Interviewer: What is the target, and where does the binder sit?

Designer: The target is the twitching motility protein PilT. The binder, a nanobody, is modelled against a patch of strands and loops that includes the target's N-terminus. All structures and outcomes here are computed predictions, and none comes from an assay.

Interviewer: The target sequence is: MRRVLLDANALMMPVEVGVRVFDELDRLLGSPSPDAAAGRPPNSSGASRAPIQPGGAATSVESGTAADSGIDGVTLLVPEAVVAELDRLSTGNGAAGTAASVGADLARERCRELDHDASYADDAVCELATDPREVIDYVCTNDRELRERLGARGVPVICLRGHAQLTIQNP

The starting nanobody, numbered sequentially rather than by an antibody scheme, is: EVQLVESGGGLVQAGGSLRLFCAASGFTVGDYAVAWLRQAPGKRREWVALIYVSGRTYYADSVKDRFTISRDNAKNTVSLQMNSLKPEDTAIYFCARRDEEGFGLWGQGTQVTVSS

Each step changes the current lead, initially this nanobody. What does p.Tyr52Phe do in CDR2?

Designer: It gives a far poorer predicted binder. Tyr52 rests against target Val135 and Ile136, and with its hydroxyl removed, the nanobody has no reliable placement. Those contacts don't explain so large a loss.

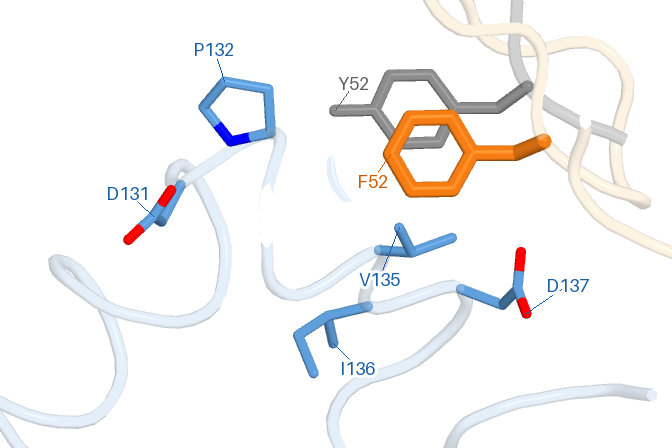
The p.Tyr52Phe change, with the old side chain gray, the new one orange, and target residues including Val135 and Ile136 blue. Dashes in these pictures mark polar contacts in a single prediction; the description keeps to bonds found in a majority of the models.

Interviewer: What about p.Val53Ile + p.Arg98His + p.Glu100Asp, spanning CDR2 and CDR3?

Designer: That is predicted to bind far better and becomes the current lead. Binder Arg98 sat close to target Arg3, positive beside positive. His98 still touches Arg3 and Val135, probably with less repulsion, though it gives up a hydrogen bond to target Ser60 and a salt bridge to Glu62.

Binder Asp100 keeps the glutamate's contacts with target Met1 and Arg112. It adds a salt bridge and backbone hydrogen bond to target Arg3, plus packing and a hydrogen bond with Thr75. Binder Ile53 stays against target Arg2 but leaves Asp137. The pose shifts, and binder Tyr32 loses target Met1. Better charge matching around Arg3 is a plausible explanation, but the changes came together, so none earns the credit alone.

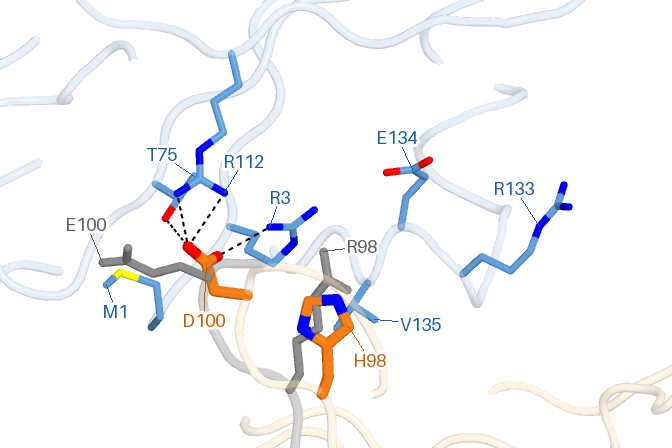
The p.Arg98His and p.Glu100Asp changes, with target Arg3, Thr75, Arg112 and Val135.

Interviewer: How does p.Asp100Gln fare on that design?

Designer: It is predicted to bind worse. Glutamine retains only the contact with target Met1, losing those with Arg3, Thr75 and Arg112. A neutral amide cannot form salt bridges, which probably contributes.

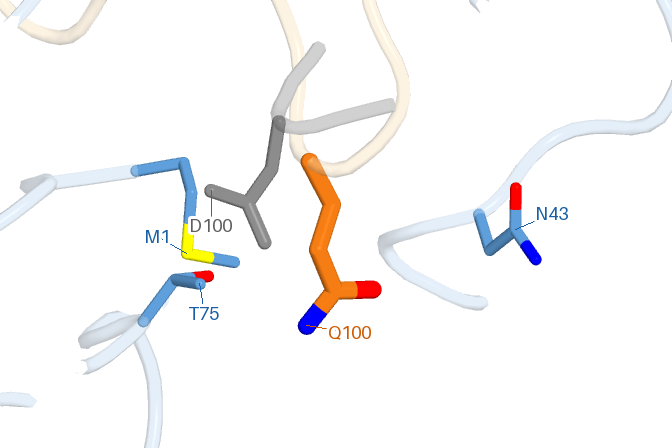
The p.Asp100Gln change near target Met1 and Thr75, with the old binder laid onto the new pose.

Interviewer: And p.Tyr52Val?

Designer: By the model, it is far less likely to bind. The ring that lay against target Val135 and Ile136 is gone, and no dependable pose emerges. Valine may be too short to fill that space.

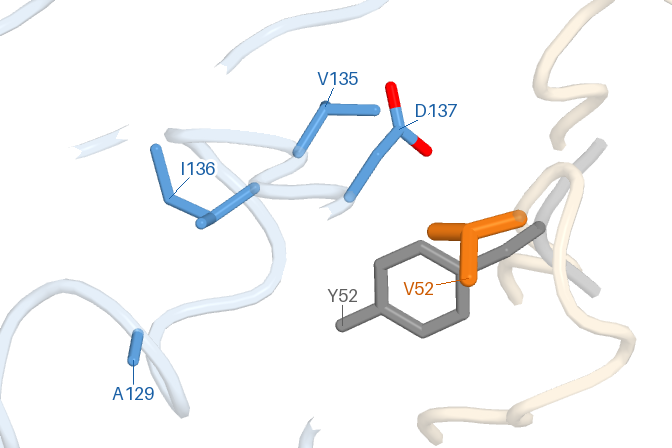
The p.Tyr52Val change, with target Val135, Ile136 and Asp137.

Interviewer: What happens with p.Tyr52Phe on the current lead?

Designer: Here it makes a better predicted binder and is carried forward. Phe52 keeps target Val135 and touches Asp137 instead of Ile136. The pose shifts, and binder Arg56 loses its contact with target Val155. The same change did badly in the starting nanobody, so its effect appears to depend on the surrounding residues.

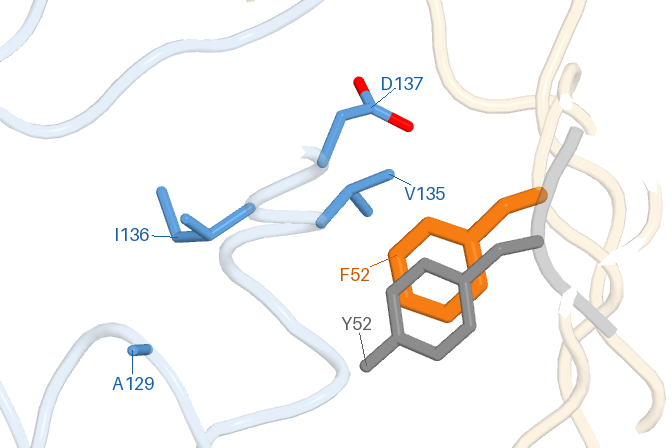
The p.Tyr52Phe change, with target Ala129, Val135, Ile136 and Asp137.

Interviewer: In CDR3, what does p.His98Lys do?

Designer: It is predicted to bind far worse. Histidine lay against target Arg3 and Val135, whereas the lysine variant cannot be placed with confidence. Putting a full positive charge back beside Arg3 is a likely cause.

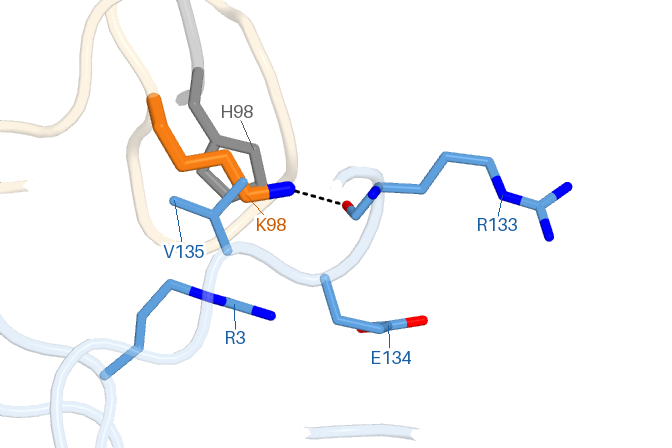
The p.His98Lys change, with target Arg3 and Val135.

Interviewer: And p.Asp31Val, in CDR1?

Designer: Predicted binding is about the same, so the current lead stays. Although the pose shifts, either residue only grazes target Met1, which suggests this side chain contributes little here.

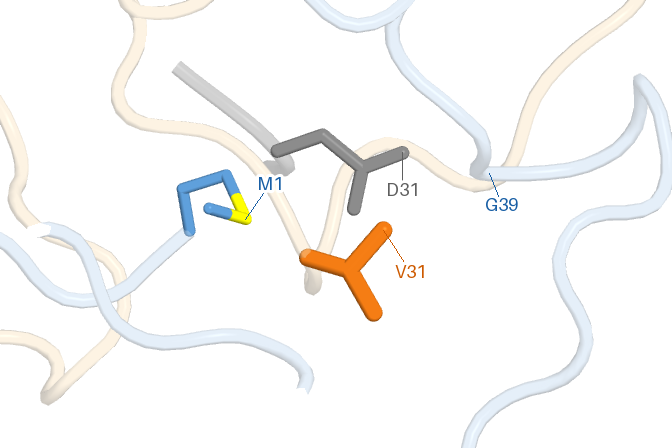
The p.Asp31Val change, with target Met1 and Gly39.

Interviewer: What comes of p.Arg56Tyr, in CDR2?

Designer: A far poorer predicted binder, with no trustworthy pose. Arg56 hydrogen-bonds to the backbone of target Ile136 and Gly154 and leans on Pro156. Arginine's flexible chain and broad donor group suit backbone carbonyls, and a rigid phenol probably cannot match that reach.

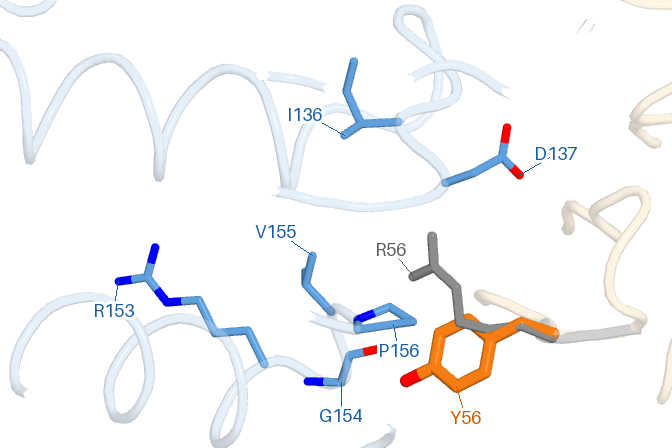
The p.Arg56Tyr variant laid onto the earlier design's pose, with target Ile136, Gly154 and Pro156.

Interviewer: How about p.Glu101Thr, in CDR3?

Designer: It is about as likely to bind, by the model, and isn't kept. Glu101 forms a salt bridge with target Arg112, while threonine makes no consistent contact. That bridge seems dispensable, perhaps because binder Asp100 also pairs with Arg112.

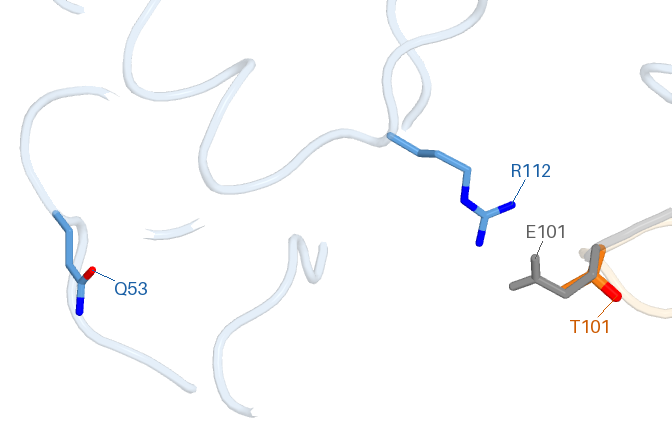
The p.Glu101Thr change, with target Gln53 and Arg112.

Interviewer: What does p.Phe52Ile + p.Ile53Trp + p.Arg56Tyr do?

Designer: This step is predicted to bind far worse. In the current lead, Phe52 meets target Val135 and Asp137, Ile53 meets Arg2, and Arg56 bonds to the target backbone. The variant has no reliable placement. Since p.Arg56Tyr was very damaging alone, we learn little about the other changes.

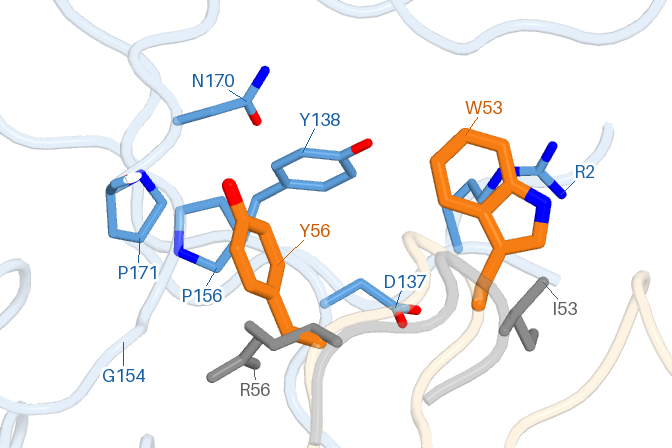
The p.Ile53Trp and p.Arg56Tyr changes, with target Arg2, Asp137, Gly154 and Pro156.

Interviewer: And p.Ile53Val + p.Tyr58Asp + p.His98Ala?

Designer: The model makes that far less likely to bind and leaves its pose uncertain. Each change shrinks a packing side chain: Ile53 against target Arg2, Tyr58 in CDR2 against target Pro132, and His98 against target Arg3 and Val135. Lost packing could explain it, but the effects can't be separated.

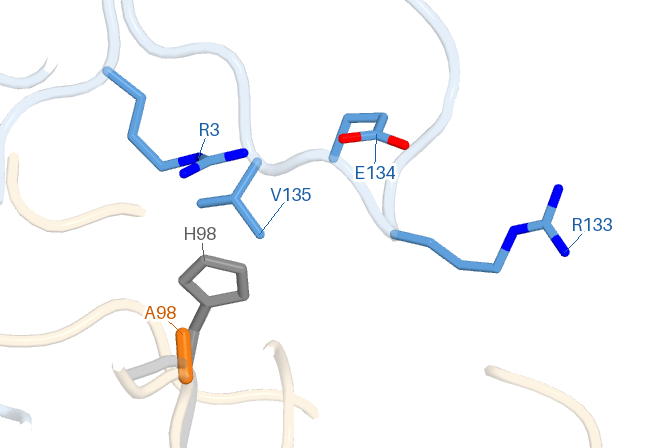
The p.His98Ala change near target Arg3 and Val135, with the variant laid onto the earlier design's pose.

Interviewer: What about p.Arg56Phe?

Designer: It is a far poorer predicted binder, with no convincing pose. Phenylalanine's side chain cannot replace arginine's hydrogen bonds to target Ile136 and Gly154. Taken with the tyrosine result, this suggests aromatic bulk is no substitute for them.

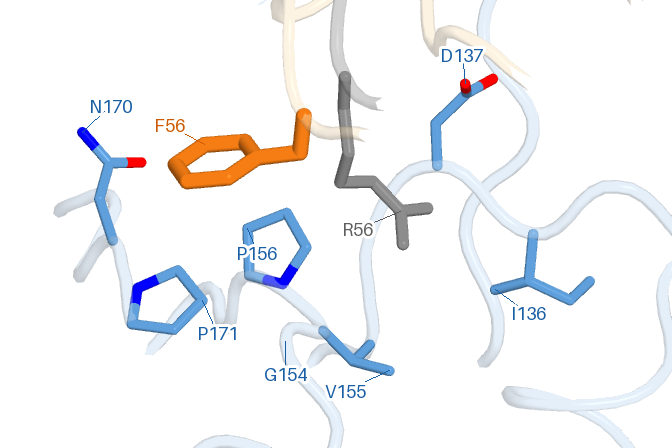
The p.Arg56Phe change, with target Ile136, Gly154 and Pro156.

Interviewer: How does p.Asp100Glu fare?

Designer: It is predicted to bind far worse, despite keeping the charge. Asp100 engages target Arg3, Thr75 and Arg112, but the glutamate variant cannot be positioned reliably. Glutamate was accommodated in the starting pose, so its extra methylene may be a poor fit for this particular arrangement.

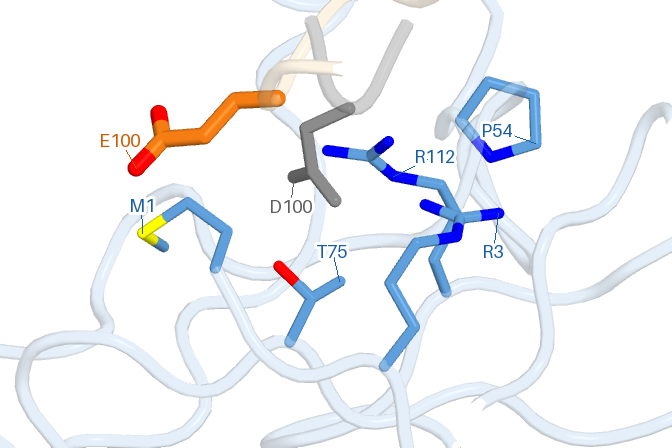
The p.Asp100Glu change, with target Arg3, Thr75 and Arg112.

Interviewer: What does p.Phe103Tyr do in CDR3?

Designer: It is predicted to bind better and becomes the current lead. The ring keeps its contact with target Val135, and now also touches Arg133 and hydrogen-bonds to the backbone of Pro132. The added hydroxyl seems to supply a polar anchor without sacrificing packing.

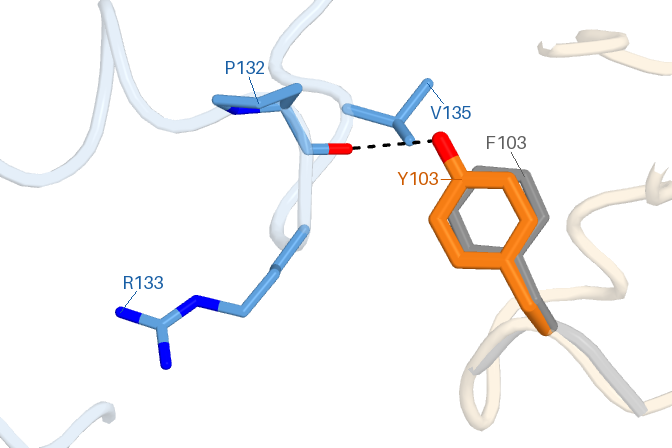
The p.Phe103Tyr change, with target Pro132, Arg133 and Val135.

Interviewer: And p.Asp100Thr?

Designer: That is a far poorer predicted binder. Backbone hydrogen bonds to target Arg3 and Arg112 survive, but the salt bridges go, along with the Met1 and Thr75 contacts. Elsewhere, binder Arg56 gains target Val155, and binder Tyr103 loses target Arg133. Backbone bonding apparently cannot make up for the missing carboxylate.

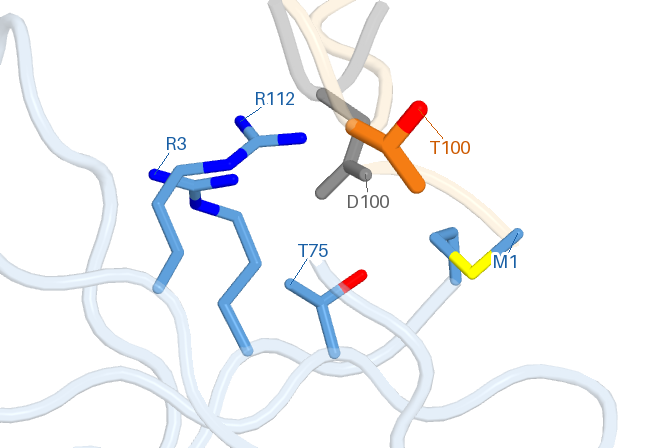
The p.Asp100Thr change, with target Met1, Arg3, Thr75 and Arg112.

Interviewer: What comes of p.Leu50Glu + p.Phe52Gln + p.Tyr103Ser?

Designer: By the model, it is far less likely to bind, and no dependable pose appears. Leu50 in CDR2 covered target Pro132, while Phe52 and Tyr103 both lay against target Val135. Charged or polar replacements probably suit that nonpolar patch badly, though no single change can be blamed.

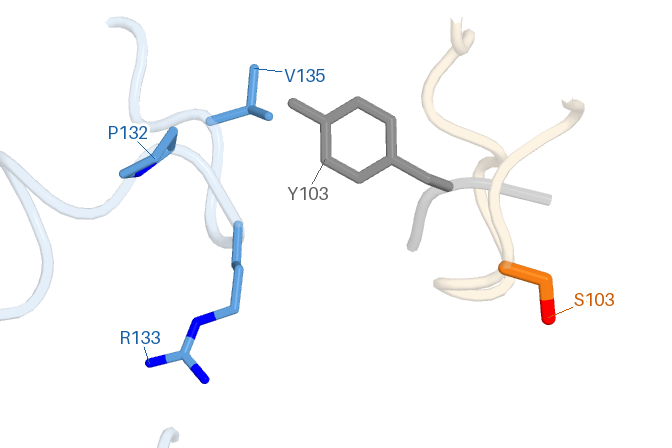
The p.Tyr103Ser change near target Pro132, Arg133 and Val135, with the variant laid onto the earlier design's pose.

Interviewer: Which design is best overall?

Designer: The one carrying p.Tyr52Phe + p.Val53Ile + p.Arg98His + p.Glu100Asp + p.Phe103Tyr. It is a far better predicted binder than the start, and its interface is modelled with confidence.

Its sequence is: EVQLVESGGGLVQAGGSLRLFCAASGFTVGDYAVAWLRQAPGKRREWVALIFISGRTYYADSVKDRFTISRDNAKNTVSLQMNSLKPEDTAIYFCARHDDEGYGLWGQGTQVTVSS

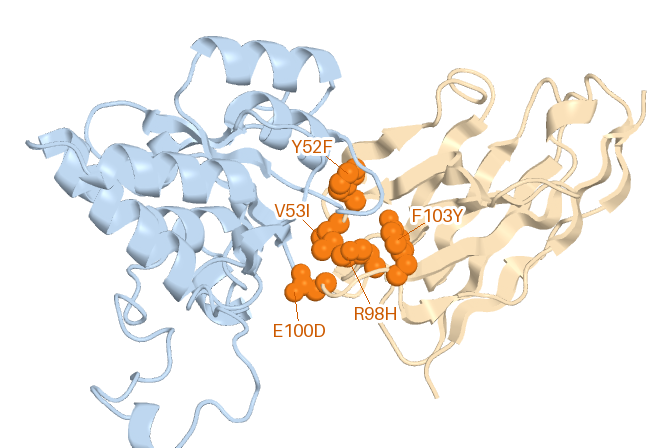
The whole final complex, with the target pale blue, the binder pale orange, and side chains that differ from the start as orange spheres.

Interviewer: So what does this target want from a binder?

Designer: The predictions favor a short acid, aspartate, at binder position 100, engaging target Arg3, Thr75 and Arg112. They favor histidine at 98 beside target Arg3, and arginine at 56 to reach the target backbone at Ile136 and Gly154.

Over the target loop from Pro132 to Asp137, they favor hydrophobic and aromatic cover from binder Trp47, Leu50, Phe52, Tyr58 and Tyr103, with Ile53 against target Arg2 nearby. Tyrosine at 103 adds a hydrogen bond, while the preference for phenylalanine at 52 depends on the rest of the design. Binder positions 31 and 101 look more tolerant.

They disfavor lysine at 98, longer or neutral residues at 100, aromatics at 56, valine at 52, and replacing several packing residues with small or polar ones.